Designing a nanobody against a peptidase propeptide domain

A tryptophan, with its broad aromatic ring, is the most distinctive residue of this site, a stretch of strands and loops that mixes hydrophobic and charged side chains. The target is a peptidase propeptide domain-containing protein from Pseudomonadota, and the binder is a 119-residue nanobody.

Target sequence: MIDNDTALEIARKRAEENGWPFGEPVWIEYRPGWLGRSGRFEIETSAGMLGSKSLFEIDAATGQILSAAYIPR

Starting nanobody: EVQLLESGGGLVQPGGSLRLSCAASGRTSNFPFMAWFRQAPGKERELVSEISRQGYTGYADSVKGRFTISRDNSKNTLYLQMNSLKPEDTAVYYCNAVKFEPGGAGEYWGQGTLVTVSS

Modelled complex:
């Protein structure tokens, strides 16, 4: 299972590749899996600030990006 | 397939209070991000407040200290408590939600609820 820092780096690299801002503060939470499913990390940029966000879901076992989106505001 | 339905709008005197609700239905899951927008006649739609699943909140300067956003993740419901209302708060208020979908995210909007603040 990857750690928070690895998940953040995966997300930061994807944001860079897509030209999305990766604004501070960055919030990350591990959400455990169930029924034999692996957990995932959820990542939100510019947490607690009004405005545009980059959002990510990353598989905690593999580091695969399950979802990635830029939400302009 | 996600539907958002606002309620709680109405006519209120300056200084009054209203509580808006937004109920999500359809294929609902945890929304990483929900927000309230408003649009006054002749003006652009503006972001009023937003809240993450974890409870991080943001507010437009014009409403700080008067409005409180909250959400009930078990009911997939978003709220906006509006206190000390002013005539400039008159607008149609829209619920907005962002949902993770395979590969990305979907953004969903309600139809709006009218808030009128007038003597």
């Amino acid at each position: 299972m990857i750690d928070n820092d690895t998940a953040l780096e995966i997300a930061r690299k994807r944001a860079e590749e897509n030209g999305w801002p990766f604004g501070e503060p960055v919030w990350i939470e591990y959400r455990p899996g169930w029924l034999g499913r692996s957990g995932r990390f959820e990542i939100e940029t510019s947490a607690g600030m009004l405005g545009s966000k980059s959002l990510f879901e990353i598989d905690a076992a593999t580091g695969q990006i399950l979802s990635a989106a830029y939400i302009p505001r | 397939e996600v539907q958002l339905l606002e309620s709680g709008g109405g006519l209120v005197q300056p200084g009054g209070s209203l509580r808006l609700s937004c109920a999500a239905s359809g294929r609902t899951s945890n929304f990483p991000f929900m927000a309230w927008f408003r649009q006054a006649p002749g003006k652009e739609r503006e972001l009023v407040s937003e809240i993450s699943r974890q409870g991080y909140t943001g507010y437009a300067d014009s409403v700080k200290g008067r409005f409180t956003i909250s959400r009930d993740n078990s009911k997939n419901t978003l709220y906006l408590q509006m206190n000390s209302l002013k005539p400039e708060d008159t607008a149609v208020y829209y619920c907005n939600a962002v949902k993770f979908e395979p590969g990305g995210a979907g953004e969903y909007w309600g139809q709006g609820t009218l808030v009128t603040v007038s003597s």

All structures and effects on binding here are a prediction model's estimates, not measurements. Numbering is sequential along each chain and follows no antibody scheme. Each step makes substitutions in the best nanobody so far, called the reference, and is compared with it.

1. P102G, in CDR3, ranks level with the reference and is not kept. The proline only grazes target Leu66, and glycine finds no stable partner. Backbone hydrogen bonds from binder Glu101 to target Ser67 and from binder Gly103 to target Leu66 disappear, with no evident net cost.

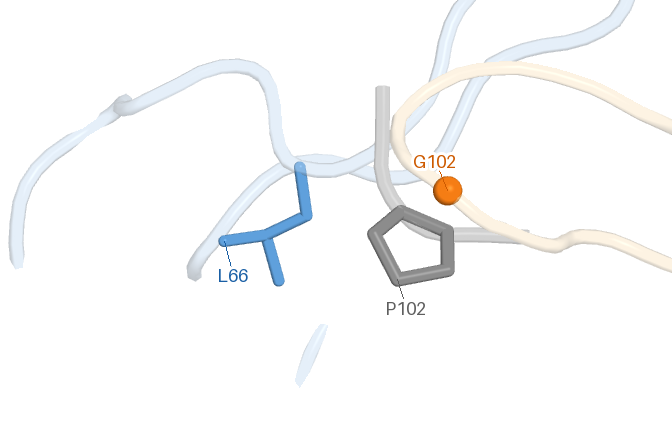
P102G beside target Leu66, with the old side chain in gray, the new one in orange and target residues in blue. Only one of the repeated predictions is pictured each time, with dashes for its possible hydrogen bonds; the description keeps to bonds found in a majority of the models.

2. N30L, N96K and G103K together score below the reference. Binder Asn30 has no stable contact to lose, but in CDR3 Asn96 hydrogen-bonds to target Arg73, and Gly103 pairs with the target backbone at Leu66 and Ala68. The variant cannot be placed reliably, so repulsion between the new Lys96 and target Arg73 is only one possibility.

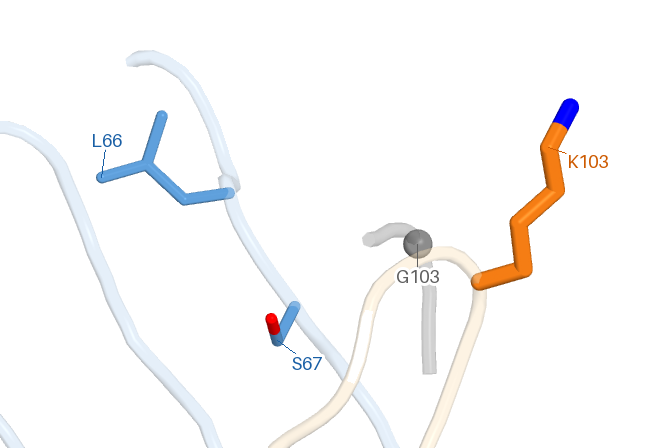
G103K with target Leu66 and Ser67.

3. With R53Y, Y59L and N96A, computed binding goes down sharply. In CDR2, Arg53 forms a salt bridge with target Glu42, while Tyr59 just brushes target Leu50. Tyrosine cannot replace that charge, nor alanine the hydrogen bond of binder Asn96, but the pose is uncertain and no single substitution can be blamed.

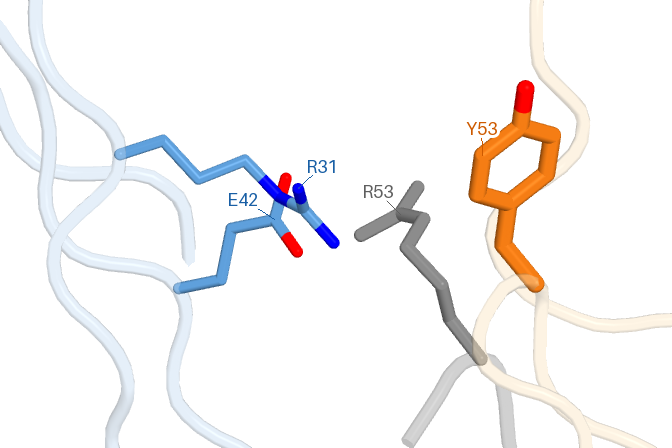
R53Y with target Arg31 and Glu42.

4. R53H alone ranks worse. Histidine hydrogen-bonds to target Arg31, relieving a close approach of positive charges, but gives up the salt bridge to target Glu42. Binder Gln54 also stops packing on target Glu29. The bridge appears to be worth more than the repulsion costs.

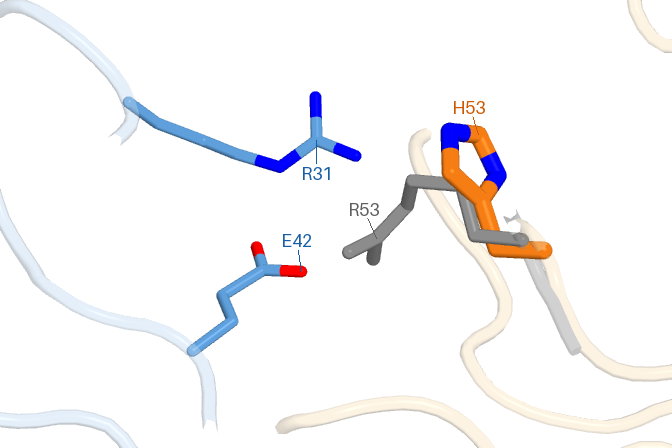
R53H with target Arg31 and Glu42.

5. The CDR3 substitutions N96H, F100W and E101S lower computed binding. In the reference, Phe100 lies across target Glu42, Leu55, Phe56, Glu57 and Ser67. Tryptophan may be too large for that patch, although the variant has no dependable pose and its other changes also affect hydrogen-bonding positions.

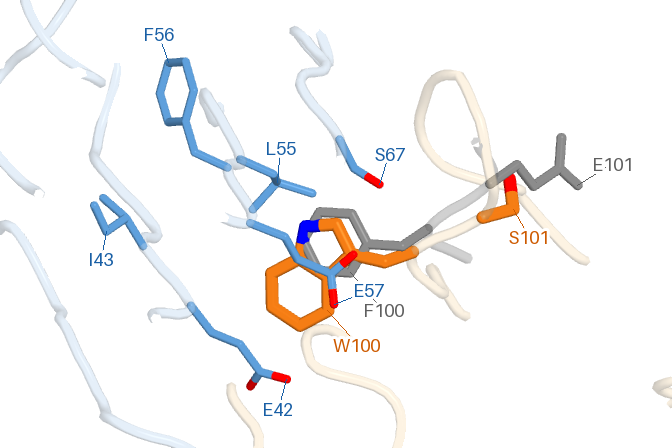
F100W and E101S with target Glu42, Leu55, Phe56, Glu57 and Ser67.

6. F100Q scores below the reference. Glutamine still rests on target Leu55 and Glu57 and hydrogen-bonds to the backbone of target Phe56, but no longer covers target Glu42 or Ser67. This single change suggests that a flat hydrophobic ring suits the patch better than a slender polar chain.

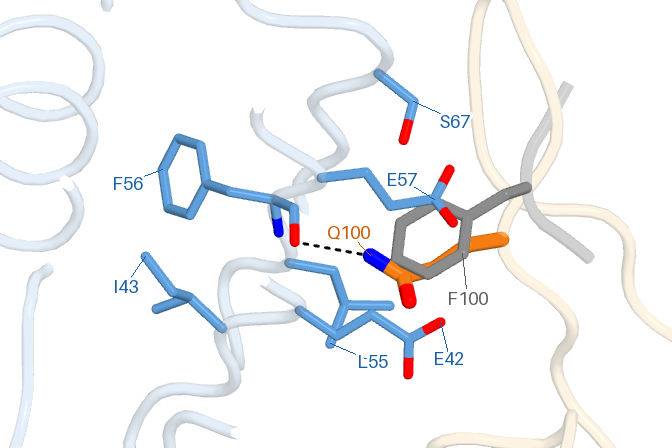
F100Q with target Glu42, Leu55, Phe56, Glu57 and Ser67.

7. G104M, further along CDR3, ranks far worse. The glycine skims target Ser67, Ala68 and Ala69, and with methionine no reliable complex emerges. There may be no room for a side chain, or the loop may need backbone angles that glycine adopts most easily.

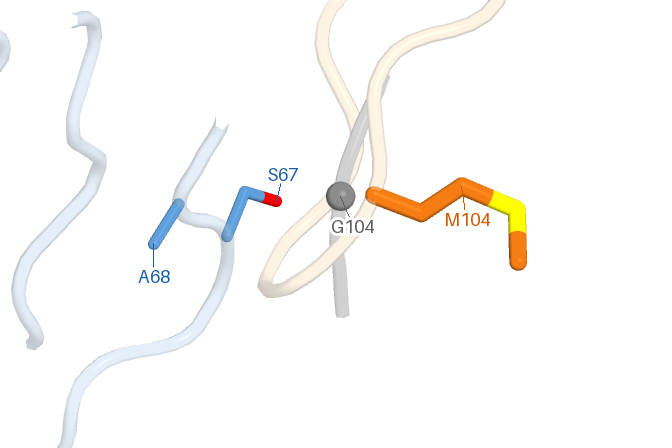
G104M laid onto the earlier design's pose, beside target Ser67 and Ala68.

8. Combining E50S and E107Y sends computed binding far down. Glu50 in CDR2 forms salt bridges with target Lys53 and Arg73, and Glu107 in CDR3 also pairs with that arginine. Removing both acids plausibly leaves this positive patch uncompensated, though the resulting pose is too uncertain to show it.

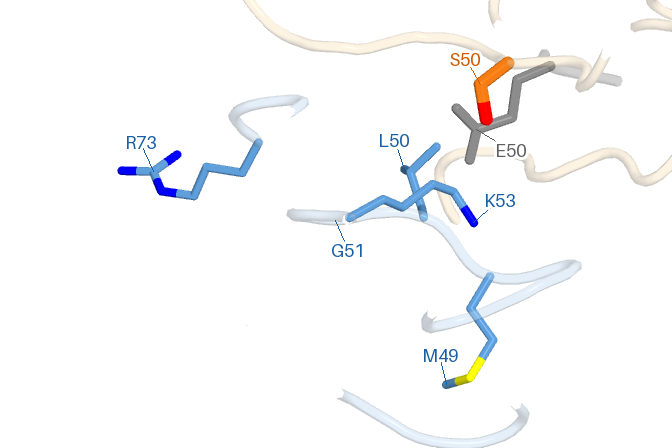
E50S with target Leu50, Gly51, Lys53 and Arg73.

9. P32N, S52T and Y56T leave the ranking about unchanged. Binder positions 32 and 52 remain marginal contacts, while position 56 trades packing on target Trp27 for target Gly48. Binder Phe33 gains contact with target Leu55 and Ile71, perhaps offsetting the losses. The starting design remains the reference.

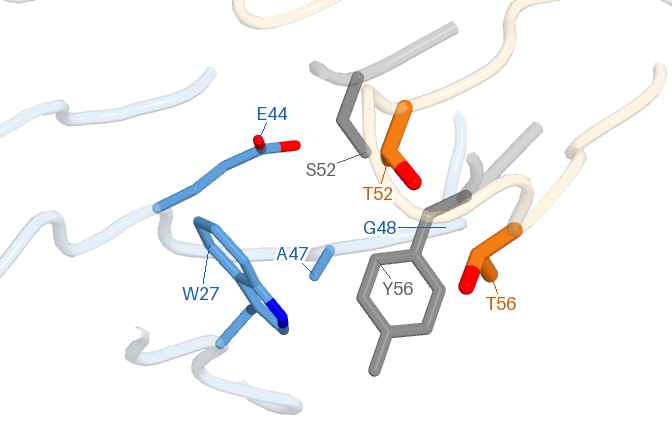
Y56T and S52T with target Trp27, Glu44 and Gly48.

10. Y59E with F100L ranks worse. Binder position 59 stays at the fringe of target Leu50. Leu100 loses target Glu42 but reaches target Ala68 and Ala69, and binder Gln54 lets go of target Glu29. A wider spread of contacts need not mean a better fit, though either substitution could be responsible.

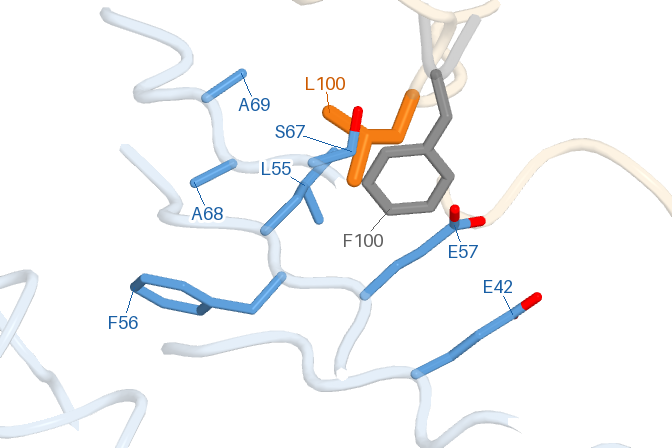
F100L with target Glu42, Leu55, Phe56, Glu57, Ser67, Ala68 and Ala69.

11. F33L with Y59N ranks far better and becomes the reference. In CDR1, Phe33 lies against target Lys53 and Arg73, whereas leucine keeps only the lysine. Binder Asn59 is as peripheral as the tyrosine it replaces. Binder Pro32 now packs on target Leu55, and binder Arg53 on target Glu42, so the smaller side chain may let the loops settle closer.

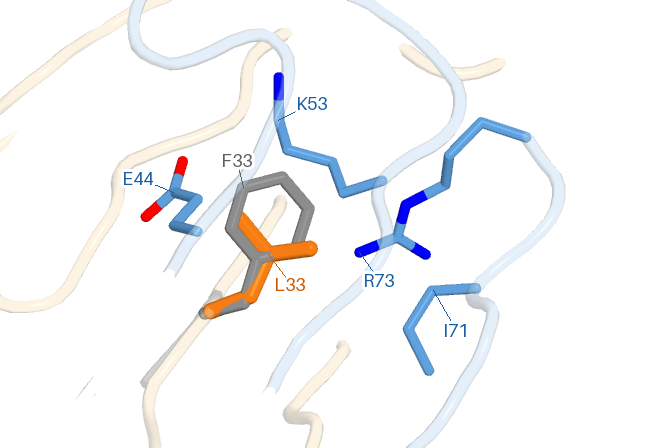
F33L with target Glu44, Lys53, Ile71 and Arg73.

12. After A35W and V98W, computed binding goes down. Both tryptophans add packing, Trp35 in CDR1 on target Ile71 and Arg73, and Trp98 in CDR3 on target Leu55, Ala69 and Ile71. However, binder Glu50 loses its bridge to target Arg73 and nears the like-charged target Glu44. The bulk seems to disturb the charge pairing.

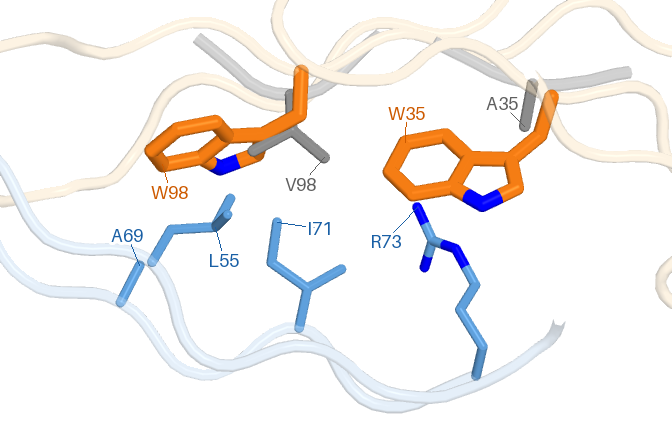
V98W and A35W with target Leu55, Ala69, Ile71 and Arg73.

13. The reversal L33F scores far below the reference. The ring contacts target Lys53 and Leu55, but binder Arg53 no longer packs on target Glu42. Since binder Asn59 is still present, this points to leucine as the main source of the gain in step 11.

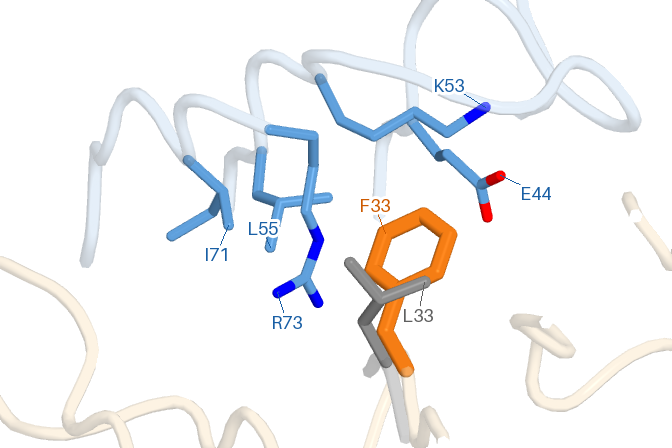
L33F with target Lys53, Leu55 and Arg73.

14. F100L and G104L together rank far worse. Binder Leu100 covers less than the ring does, missing target Glu42 and Phe56, and binder Leu104 makes no lasting contact. Backbone hydrogen bonds to target Ser67 and Ala68 are lost, consistent with the idea from step 7 that this loop needs its glycine.

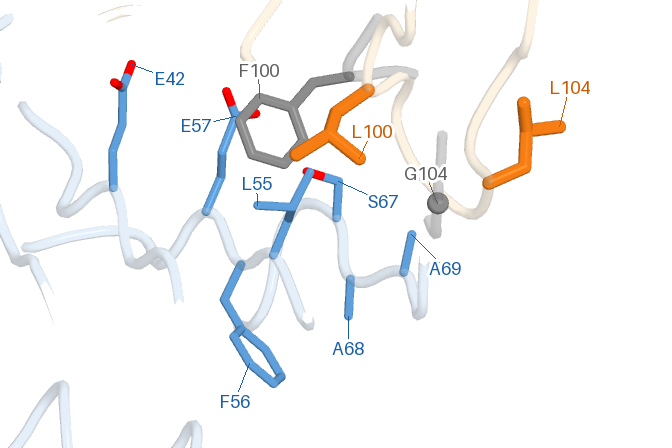
F100L and G104L with target Glu42, Leu55, Phe56, Glu57, Ser67 and Ala68.

15. With L33F, E50K and G58A, computed binding goes up, and all three are carried forward. The nanobody shifts on the target. Its position 33 leaves target Lys53, and the ring lies on target Trp27, Glu42, Ile43, Glu44 and Leu55. Where binder Glu50 pairs with the positive patch, Lys50 bridges to target Glu44, and it joins binder Ser52 and Ala58 around target Trp27. The charge reversal probably favors a pose with room for the phenylalanine that is so costly in step 13, but its effect is not isolated.

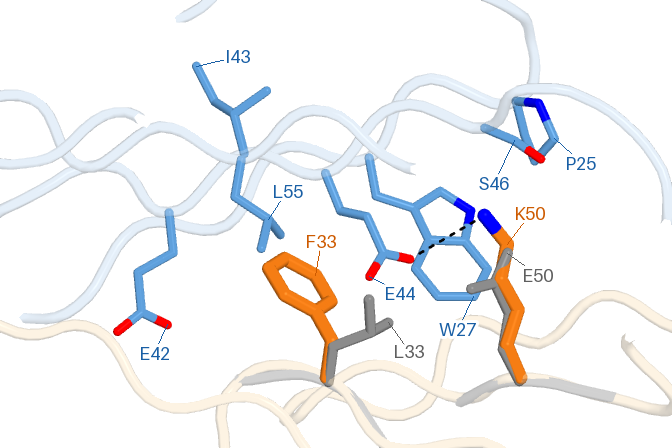
E50K and L33F, with the old binder laid onto the new pose, beside target Trp27, Glu42, Glu44 and Leu55.

16. S52M, in CDR2, scores far below the new reference. Serine sits against target Trp27 and hydrogen-bonds to target Glu29. Methionine touches both but cannot donate that bond, and binder Tyr56 loses its packing on the glutamate. A small polar side chain appears to fit this spot better.

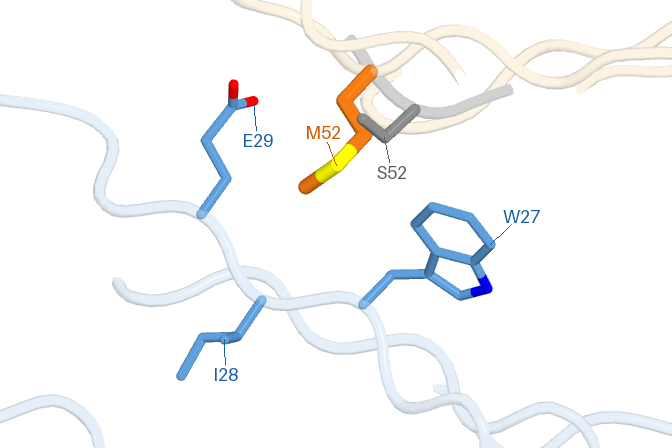
S52M with target Trp27, Ile28 and Glu29.

17. I51T, also in CDR2, ranks better and becomes the reference. Isoleucine and threonine alike only graze target Trp27, so the contacts do not explain the gain.

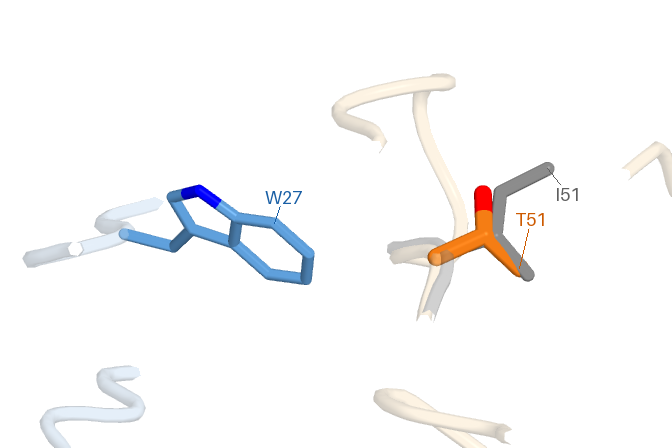
I51T with target Trp27.

18. F33Y leaves computed binding about the same and is not kept. Tyrosine preserves the ring's packing and adds hydrogen bonds to the target backbone at Glu42, Ile43 and Glu44, while binder Ala58 loses target Trp27. The new bonds may only repay that loss and the cost of taking a hydroxyl out of water.

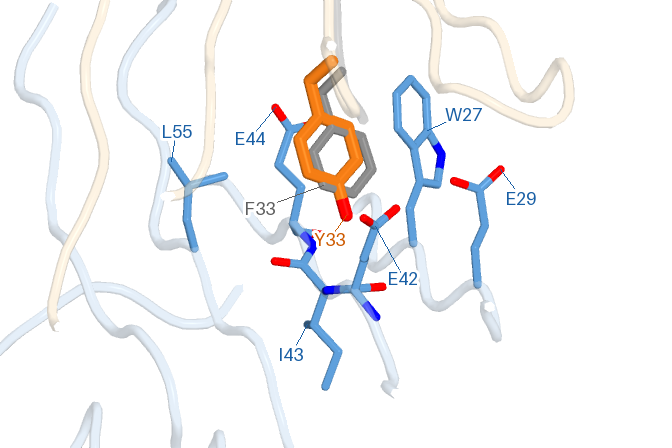
F33Y with target Trp27, Glu42, Ile43, Glu44 and Leu55.

19. F33E, T57D and E107D together rank far worse. The pose shifts, and binder Glu33 abandons the ring's patch for salt bridges with target Lys53 and Arg73. Binder Asp107 also pairs with that arginine, giving up target Lys53 and Ile71, while binder position 57 stays peripheral. The new charge pairs apparently cannot replace the lost packing.

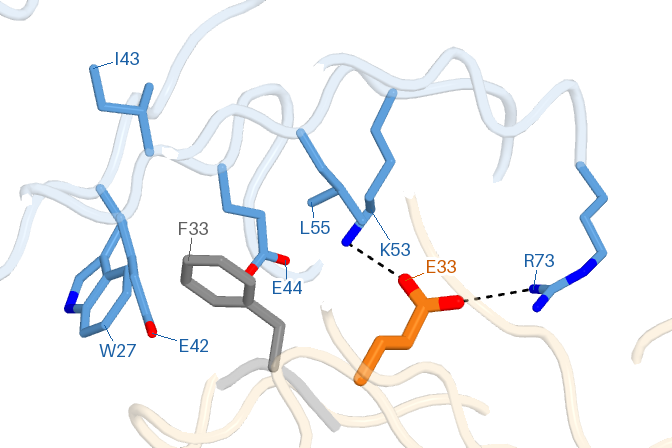
F33E with target Trp27, Glu44, Lys53, Leu55 and Arg73.

The best design overall comes from step 17. It carries E50K, I51T, G58A and Y59N, ranks far better than the start, and has a confidently predicted interface.

Final nanobody: EVQLLESGGGLVQPGGSLRLSCAASGRTSNFPFMAWFRQAPGKERELVSKTSRQGYTANADSVKGRFTISRDNSKNTLYLQMNSLKPEDTAVYYCNAVKFEPGGAGEYWGQGTLVTVSS

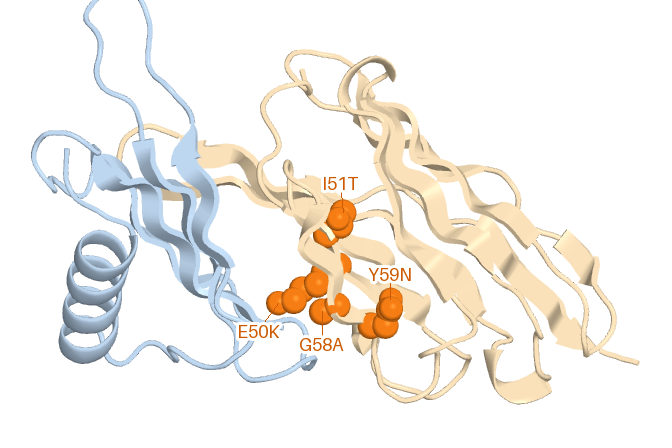
The whole final complex, with the target in pale blue, the binder in pale orange and side chains that differ from the start as orange spheres.

The predictions favor a binder that lays aromatic rings on the target's strands: phenylalanine at position 100 over target Leu55, Phe56 and Glu57, and phenylalanine or tyrosine at 33 beside target Trp27. The latter choice depends on the pose, since leucine does far better than phenylalanine while binder position 50 is glutamate. In the final pose, charges are complementary, with binder Lys50 and Arg53 meeting target Glu44 and Glu42, and binder Glu107 and framework Glu44 meeting target Lys53 and Arg73.

The predictions also favor a small hydrogen-bond donor at binder position 52, threonine at 51, and keeping the glycines at 103 and 104, where CDR3 runs along the target backbone. They argue against long side chains at 52 or 104, paired tryptophans at 35 and 98, and trading an interface ring for a flexible polar or charged chain.